# Mutational analysis of a minibinder against a nitrogenase cofactor biosynthesis protein

The target is a bacterial dinitrogenase iron-molybdenum cofactor biosynthesis domain-containing protein.

Target sequence: MKILVTTEGENLQAQLDVRFGRAKNFLVYSTDTMKWNIVDNQDNQDAGHGAGVSSAQKVVDLGVTAVVSGHFGPKAYEVLSAAKIMMFSTSDCTVEEAIDRHRNGKLPLVTTPKEPQSH

Starting binder sequence: SPNARLTPAEIAERVAFLRTFVQDAREALRRRPGWAEGVADYFTSVVRNLVRRGRGRITAEDRAELRTIASDLRRLAAANGVVSDEALRLLR

In silico complex, binder last:
């Protein structure tokens, strides 16, 4: 399985970035080989509208089966879910800790956007 | 360590997670049937990790519950066109 973790940094010891759409980097991790690489997302970090959709489309193109982050906006959620990408939320951890939490069944599946749409 | 042997409390937490995961997956698959293969593969991976790291400490009660949960996941996957038997094989 290939999973993606949003991060501020460039290695497994870097902090999880809880902002999916505006995350600085994506860490792509293979659970089968334990190898990983960094994908730059800085174009979306400071973007105005559409950062969530743009980030989600980039993730779709990477061919991952799951994303671990903190918060998914409604439009990012729709793009990722339509592409058959599962979403998991966590916070206050390193990338390595987030991967461990996901692997060991400690992170709930994100089934809907958490925030009300009509407010 | 990611390979450390699980405590009884950690095993109970994994059983509770898998129960909740199947409930969440049922809801998610109503809207996104195409998730069925990924859902089944992830469930199986968590079961495989639990069986490996919980070896010798999984009680008969926990094993029976895990087999019930895995049967539920298998039926859910089959309703969405996915065959998923490996978790039940791991729990025999």
């Amino acid at each position: 399985m290939k999973i993606l973790v949003t991060t501020e940094g460039e290695n497994l010891q870097a902090q999880l970035d809880v902002r999916f759409g505006r995350a600085k980097n994506f860490l792509v991790y293979s659970t089968d080989t334990m190898k990983w690489n960094i994908v730059d997302n800085q174009d979306n970090q400071d973007a105005g509208h559409g950062a969530g959709v743009s980030s989600a489309q980039k993730v779709v193109d990477l061919g991952v089966t799951a994303v671990v982050s903190g918060h998914f906006g409604p439009k990012a959620y729709e793009v990722l879910s339509a592409a058959k990408i599962m979403m998991f939320s966590t916070s206050d951890c390193t990338v390595e800790e987030a991967i461990d939490r996901h692997r060991n069944g400690k992170l709930p599946l994100v089934t809907t956007p958490k925030e009300p749409q009509s407010h | 360590s990611p390979n450390a042997r699980l405590t009884p409390a950690e095993i109970a937490e994994r059983v509770a997670f898998l129960r909740t995961f199947v409930q969440d997956a049922r809801e998610a698959l109503r809207r996104r049937p195409g998730w069925a293969e990924g859902v089944a593969d992830y469930f199986t991976s968590v079961v495989r990790n639990l069986v490996r790291r919980g070896r010798g400490r999984i009680t008969a009660e926990d094993r029976a519950e895990l087999r019930t949960i895995a049967s539920d996941l298998r039926r859910l996957a089959a309703a969405n066109g996915v065959v998923s038997d490996e978790a039940l094989r791991l729990l025999r």

All structures and outcomes described here are computed predictions, and none has been measured.

## 1. F17Y/A28N/R31E

In the binder's first helix, Phe17 rests against target Gly105, Lys106 and Leu107, Ala28 grazes target Leu109 and Thr111, and Arg31 grazes target Thr111 and Thr112. In this mutant, the changes render the binder less sticky toward the target, as modelled. Tyr17 adds a hydrogen bond to the Leu107 backbone and Asn28 meets Thr111, but Glu31 is disengaged. Binder Trp35 also leaves target Ile85 and Met86, which may outweigh the gains.

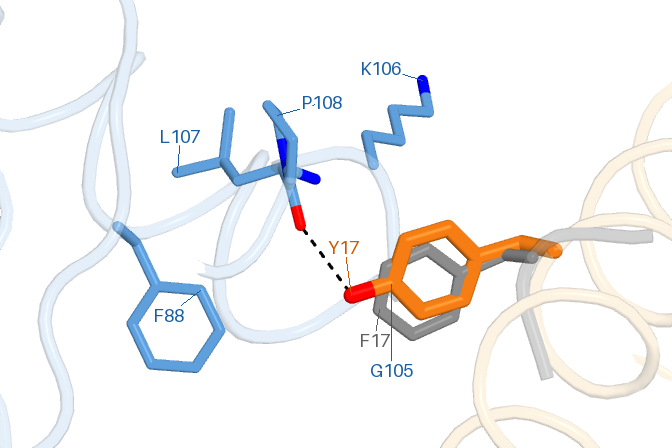
F17Y near target Gly105, Lys106 and Leu107, with the old side chain gray, the new one orange and target residues blue. Dashes in these pictures mark polar contacts in a single prediction; the description keeps to bonds found in a majority of the models.

## 2. W35Q/Y42N

Binder Trp35, in a loop, lies against target Ser81, Lys84 through Met87, and Leu109, while Tyr42, in the second helix, meets target Phe88 and His102. They hydrogen-bond to the Ser81 and His102 backbones, respectively. Here W35Q/Y42N sharply lowers predicted binding. No reliable binding pose emerges, plausibly because small amides cannot cover the surface that the aromatic rings buried.

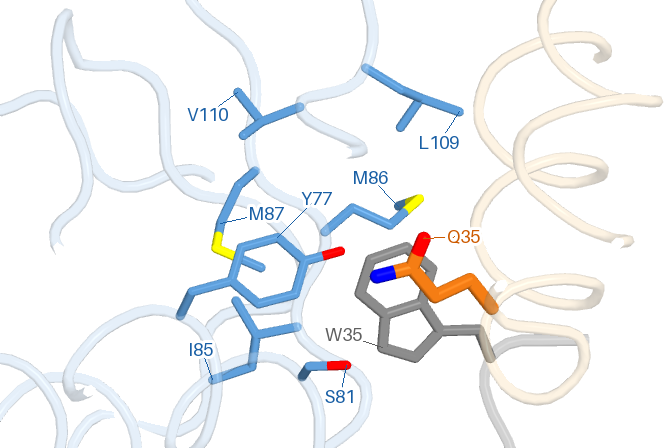
W35Q with target Ser81, Ile85, Met86, Met87 and Leu109.

## 3. A25G/G34L

Binder Ala25, in the first helix, skims target Leu109, and Gly34, in the loop, skims target Lys84. Bottom line on A25G/G34L: much poorer predicted binding. Leu34 now leans on Lys84, but Gly25 has no lasting contact and binder Phe17 loses target Lys106. Contacts hardly explain so large a drop; a flexible glycine may weaken the helix.

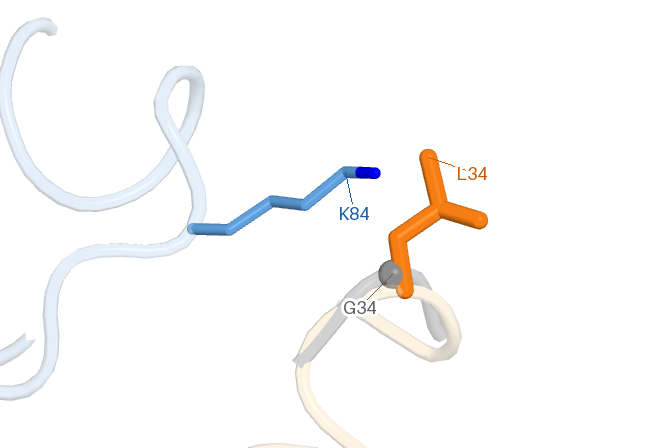
G34L beside target Lys84.

## 4. R14M/G38P

Binder Arg14, in the first helix, hydrogen-bonds to the side chain and backbone of target Asn104, while Gly38, in the second, brushes target Met86. In the prediction, R14M/G38P renders the binder stickier, and this mutant replaces the starting design as the incumbent. Met14 stays against Asn104, and Pro38 lightly touches target Lys84 and Met86. Binder Asn49 gains hydrogen bonds to Asn104 and the target Arg103 backbone, perhaps compensating for the arginine. Proline may also stiffen the start of its helix.

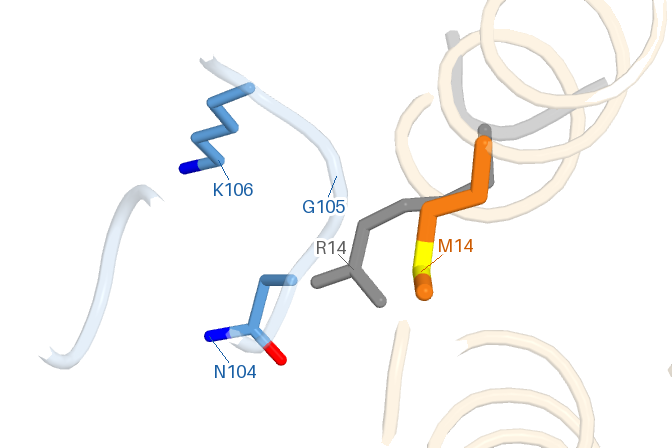
R14M with target Asn104, Gly105 and Lys106.

## 5. D24I/V39I/Y42R

Binder Asp24, in the first helix, sits against target Thr111. In the second, Val39 grazes target Met86 and Tyr42 covers target Met86, Phe88 and His102. Here the mutations greatly lower expected binding. The binder cannot be placed with confidence. A charged arginine on this largely nonpolar patch is a likely cause, although it is not tested alone.

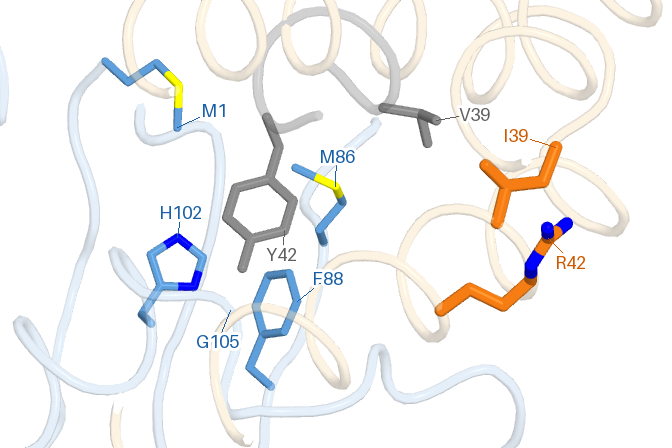
Y42R and V39I, overlaid on the incumbent's pose, near target Met86, Phe88 and His102.

## 6. D24S/G34D/P38F/N49R

Binder Asp24 contacts target Thr111, Gly34 and Pro38 skirt target Lys84, and Asn49 hydrogen-bonds to target Arg103 and Asn104. The verdict on this set: far poorer computed binding. No dependable pose remains to explain the loss, though arginine may be too long to reproduce the bonds of Asn49.

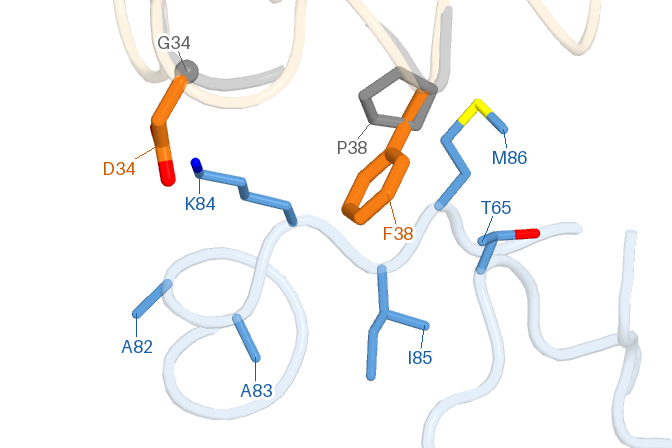
P38F and G34D, overlaid on the incumbent's pose, near target Lys84, Ile85 and Met86.

## 7. A28L/D41E

In the incumbent, Ala28 has no persistent partner, and Asp41, in the second helix, just reaches target Met1. In the model, A28L/D41E leaves the binder less sticky. Leu28 brushes target Leu109 and Glu41 settles on Met1, but binder Asp24 loses target Thr111, and the binder's loop residue Arg32 no longer lies against target Ser81 and Ala82. The longer side chains may disturb these particular neighbours.

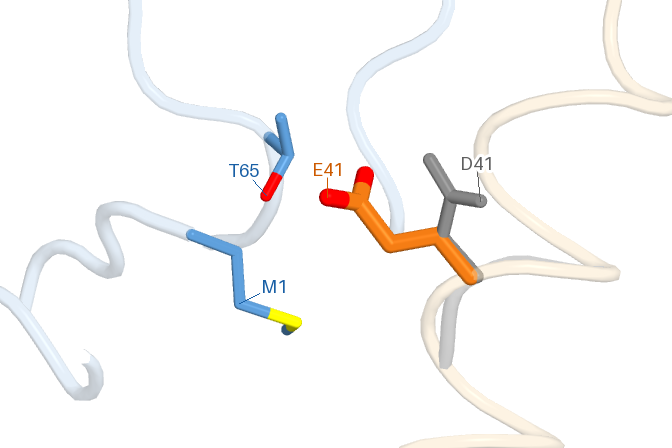
D41E with target Met1 and Thr65.

## 8. M14I/D24R/Y42F

Binder Met14 touches target Asn104, Asp24 touches target Thr111, and Tyr42 hydrogen-bonds to the target His102 backbone. Here the mutations steeply reduce predicted binding. Ile14 keeps its partner, and Arg24 bonds to the backbone of target Leu109, a residue that binder Trp35 loses. Phe42 retains the ring contacts but lacks the hydrogen bond, suggesting that the tyrosine hydroxyl matters, though the other mutations may contribute.

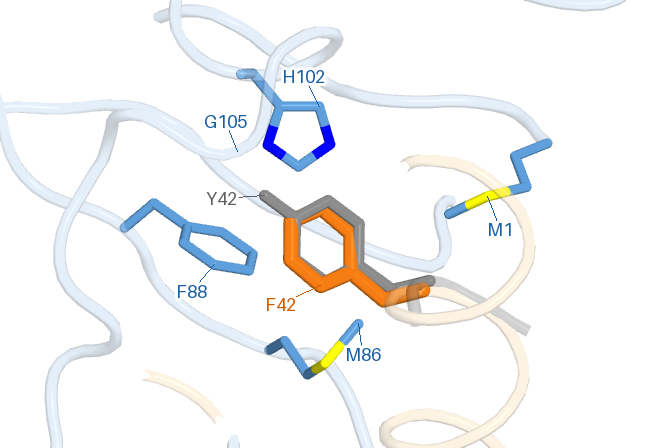
Y42F with target Met86, Phe88 and His102.

## 9. F17H/Y42L/N49E

Binder Phe17 lies on target Gly105, Tyr42 on target Met86, Phe88 and His102, and Asn49 bonds to target Arg103 and Asn104. The net result: much weaker modelled binding. His17 additionally reaches target Lys106, Leu42 occupies the tyrosine's site, and salt bridges form from Glu49 to Arg103 and from binder Glu13 to Lys106. These apparently cannot repay the hydrogen bonds lost at positions 42 and 49, or the broken salt bridge between binder Arg32 and target Glu78.

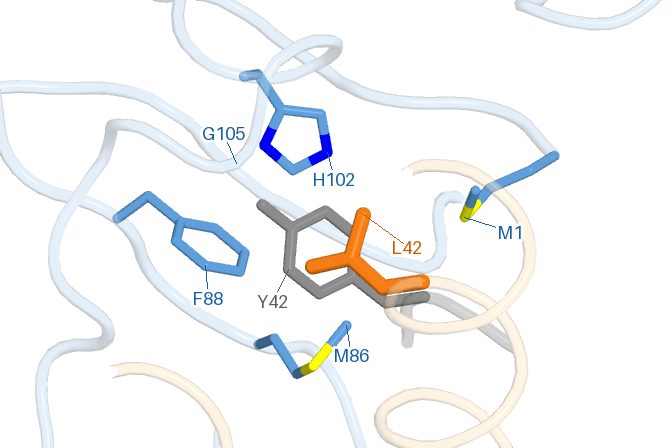
Y42L with target Met86, Phe88 and His102.

## 10. D24M/N49Q/R53Q

Binder Asp24 meets target Thr111. From the second helix, Asn49 and Arg53 both hydrogen-bond to target Asn104, and Asn49 also to target Arg103. This combination renders the binder far less sticky in the prediction. The pose shifts, with Met24 on target Leu109, Gln49 scarcely reaching Arg103 and Gln53 detached. Glutamine is polar too, so these hydrogen bonds probably depend on exact reach.

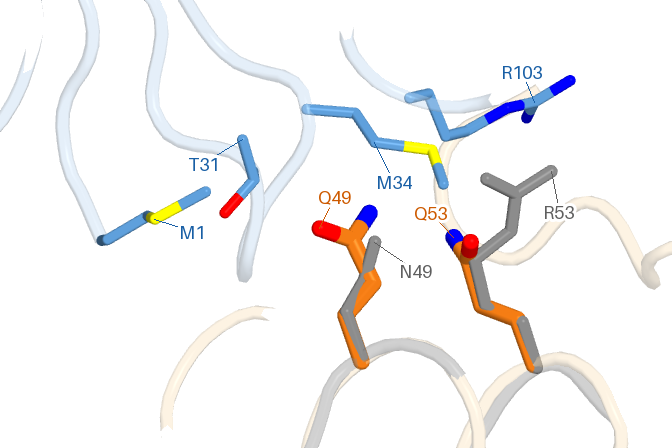
N49Q and R53Q near target Met34 and Arg103, with the incumbent overlaid on the new pose.

## 11. S45I/N49S

In the binder's second helix, Ser45 grazes target Met1, one turn from Asn49, which links target Arg103 and Asn104. Here S45I/N49S strongly lowers computed binding. Ile45 presses against Met1, and Ser49 keeps a bond to Asn104 but none to the Arg103 backbone. Serine may be too short to span both, or isoleucine too bulky for its site.

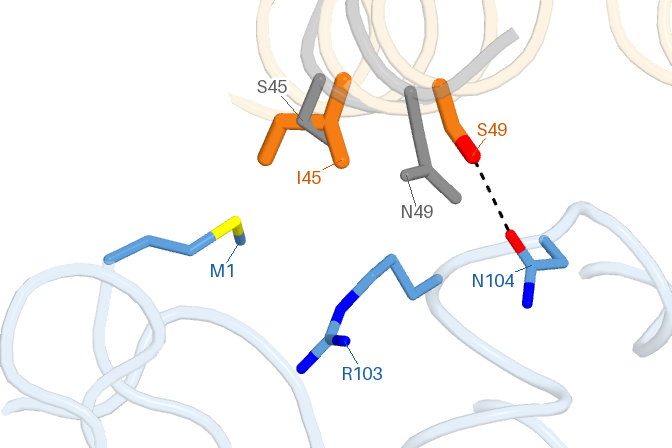
N49S and S45I with target Met1, Arg103 and Asn104.

## 12. F21M/Y42V

Binder Phe21, in the first helix, rests on target Leu109, and Tyr42 on target Met86, Phe88 and His102. Bottom line on F21M/Y42V: far poorer predicted binding. The binder moves, leaving Met21 in faint contact with target Gly105. Val42 reaches target Met1, Met86 and Phe88 but loses His102. The broad rings may be what holds the helices in register with the target.

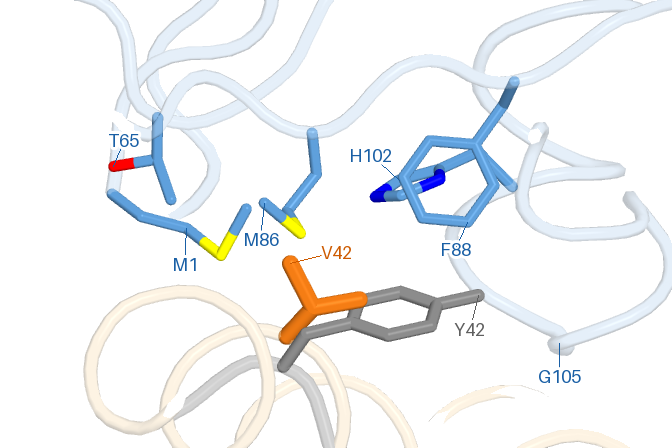
Y42V with target Met1, Met86, Phe88 and His102.

## 13. Y42V/N49V/R53Y

Binder Tyr42, Asn49 and Arg53 supply the second helix's hydrogen bonds to the target stretch from His102 to Asn104. In this mutant, replacing them makes the binder much less sticky, as computed. No trustworthy pose is found. Valine side chains cannot hydrogen-bond, so the helix probably loses much of its polar attachment.

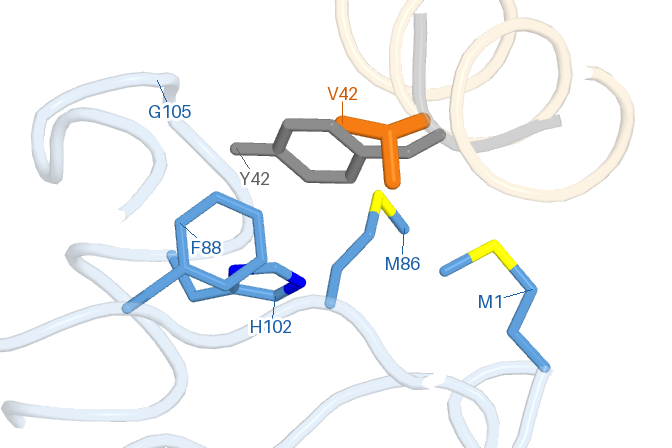
Y42V, overlaid on the incumbent's pose, near target Met86, Phe88 and His102.

## 14. F17N/G34D/W35V/P38M

Binder Phe17 touches target Gly105, Gly34 and Pro38 brush target Lys84, and Trp35 spans target Ser81, Lys84 through Met86, and Leu109. Here the mutations lower expected binding. Asn17 adds target Lys106 and Asp34 remains marginal, while Val35 makes no lasting contact. Met38 takes over Lys84, Ile85 and Met86, perhaps partly compensating for a valine too short to reach them.

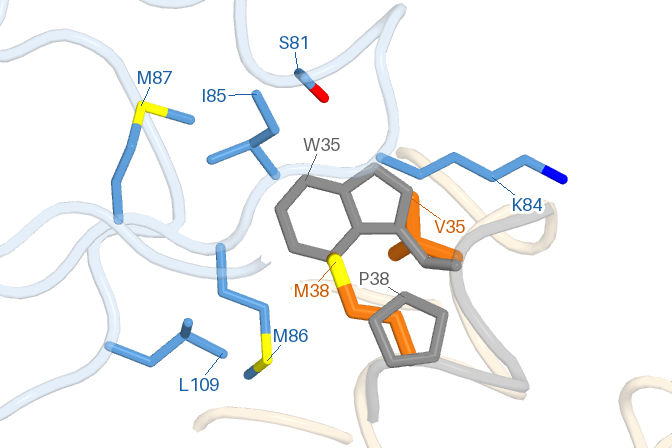
W35V and P38M with target Ser81, Lys84, Ile85 and Met86.

## 15. P38R/D41N

Binder Pro38 lightly contacts target Lys84 and Met86, as Asp41 does target Met1. The verdict on P38R/D41N: predicted binding essentially unaffected, so the incumbent stays. Arg38 lies along target Thr65, Lys84 and Met86 and bonds to the Lys84 backbone, while Asn41 is disengaged. The added contacts may merely offset the loss of proline's rigidity.

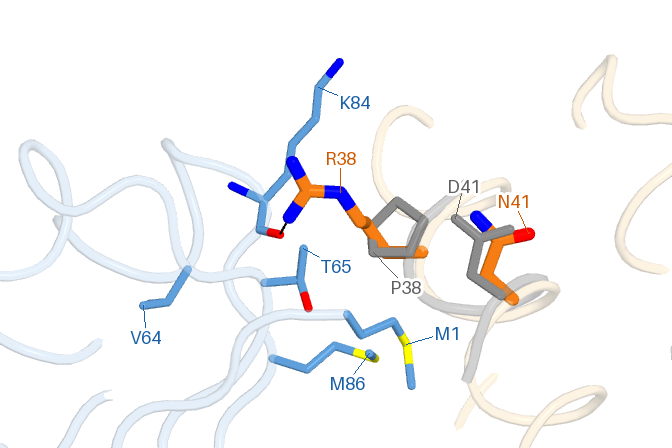
P38R and D41N with target Met1, Thr65, Lys84 and Met86.

## 16. F17N/D24Q/G34D

Binder Phe17 sits on target Gly105, Asp24 on target Thr111, and Gly34 just reaches target Lys84. In the model, these mutations render the binder stickier, and they join R14M/G38P in the incumbent. Asn17 touches target Gly105 and Lys106 and hydrogen-bonds to the target Asn104 backbone, Gln24 bonds to the target Leu109 backbone, and Asp34 settles against Lys84.

Amides suit exposed backbone, and an acid suits a neighbouring lysine. Together they may outweigh the lost contacts, which include binder Phe21 with Leu109 and binder Arg32 with target Glu78. F17N and G34D also occur in mutant 14, so the accompanying mutations matter.

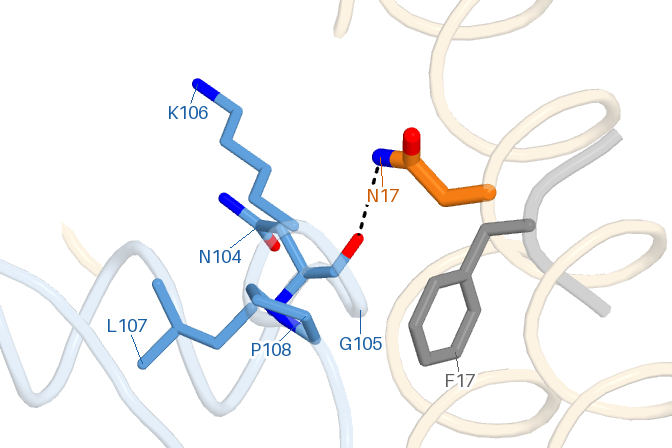
F17N with target Asn104, Gly105 and Lys106.

## 17. R32H/W35E/D41E

Binder Arg32 and Trp35 both hydrogen-bond to target Ser81, Trp35 also covers target Lys84 and Met87, and Asp41 grazes target Met1. Here the mutations reduce modelled binding. His32 bonds to target Tyr77 and Glu35 to Ser81, while Glu41 has no stable partner. Glutamate gives up the tryptophan's nonpolar contact, a plausible source of the loss.

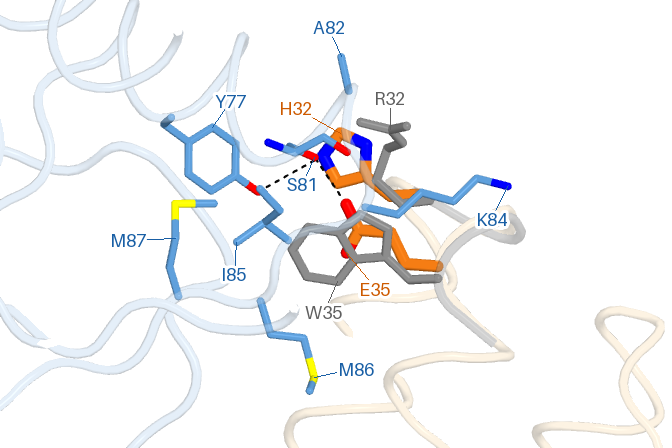
W35E and R32H with target Tyr77, Ser81, Lys84 and Met87.

## 18. V39F/Y42F/R52I

In the binder's second helix, Val39 skims target Met86, Tyr42 bonds to the target His102 backbone, and Arg52 lies near the similarly charged target Arg103. The net result: poorer predicted binding. Phe39 meets target Met86 and Leu109, and Ile52 removes the repulsion without making a contact. However, Phe42 lacks the bond to His102 and binder Gln24 loses its bond to Leu109. As in mutant 8, the ring alone seems insufficient.

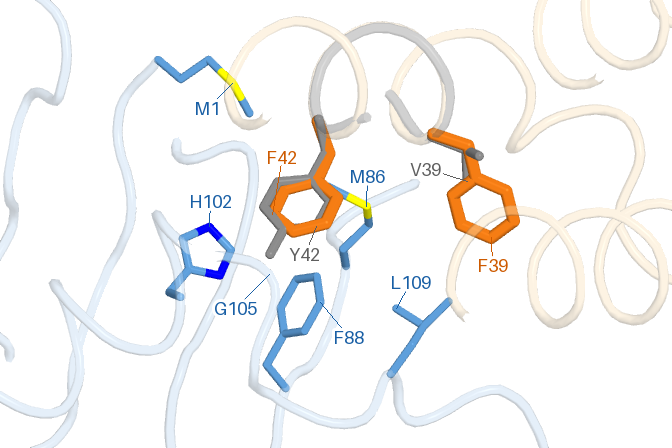
Y42F and V39F with target Met86, Phe88, His102 and Leu109.

## 19. A28L/R32H/W35M/D41E

Binder Ala28 touches target Thr111, Arg32 and Trp35 engage target Ser81 and its surroundings, and Asp41 brushes target Met1. In this mutant, the changes render the binder stickier by prediction, and all are kept. Leu28 covers target Leu109 and Thr111, His32 bonds to target Tyr77 and rests on Ser81, and Met35 lies along target Ser81, Lys84, Ile85 and Met86. Glu41 has no steady partner.

Mutant 17 shares R32H/D41E, so the difference lies in Leu28, methionine rather than glutamate at position 35, or both. Added nonpolar contact is the likely benefit, although mutant 7 shows that A28L/D41E can lose in another background.

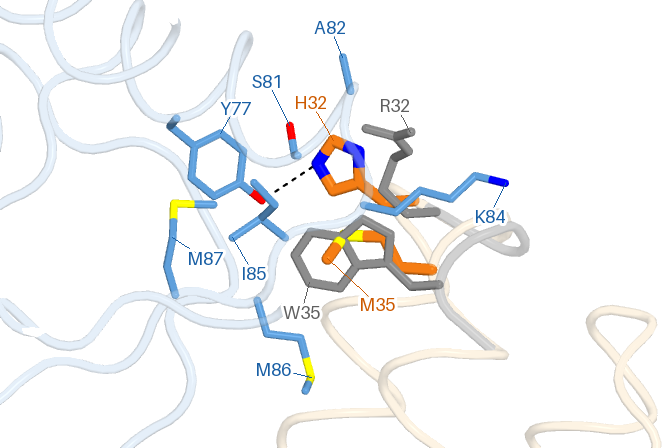
W35M and R32H with target Tyr77, Ser81, Lys84, Ile85 and Met86.

## The final design and what the predictions favor

Mutant 19 is the best design overall. It carries R14M/F17N/D24Q/A28L/R32H/G34D/W35M/G38P/D41E and is predicted to bind far better than the start, with a confidently modelled interface.

Final binder sequence: SPNARLTPAEIAEMVANLRTFVQQARELLRRHPDMAEPVAEYFTSVVRNLVRRGRGRITAEDRAELRTIASDLRRLAAANGVVSDEALRLLR

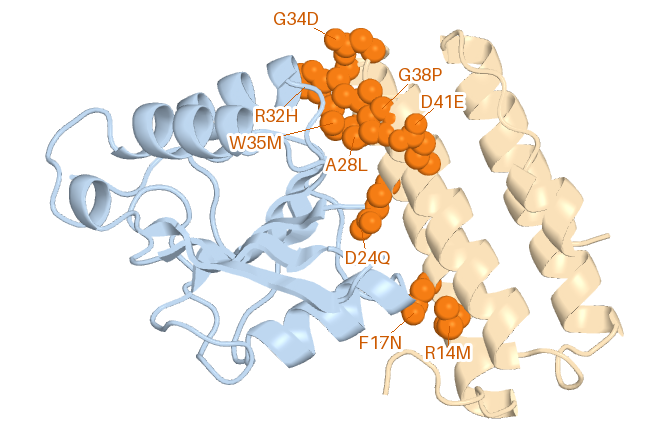
The final complex, with the target pale blue, the binder pale orange and side chains that differ from the start as orange spheres.

On the binder's second helix, the predictions favor tyrosine at 42, with its ring on target Met86 and Phe88 and its hydroxyl bonded to the target His102 backbone. They also favor Asn49 and Arg53 as hydrogen-bond partners for target Asn104. Every mutant altering one of these positions fares worse, although none alters it alone.

On the first helix, they favor amides at 17 and 24 that reach the target backbone at Asn104 and Leu109, methionine at 14 against Asn104, and nonpolar binder Phe21 and Leu28 around Leu109. In and beside the loop, the preferred combination is histidine at 32 for target Tyr77, aspartate at 34 for target Lys84, a large nonpolar side chain at 35 and proline at 38. These preferences come from groups of mutations, so individual contributions remain uncertain.

The predictions argue against removing the ring or hydroxyl at 42, changing the reach of residue 49, placing a short or charged side chain at 35, and introducing glycine at helical position 25. New contacts elsewhere do not appear to make up for these changes.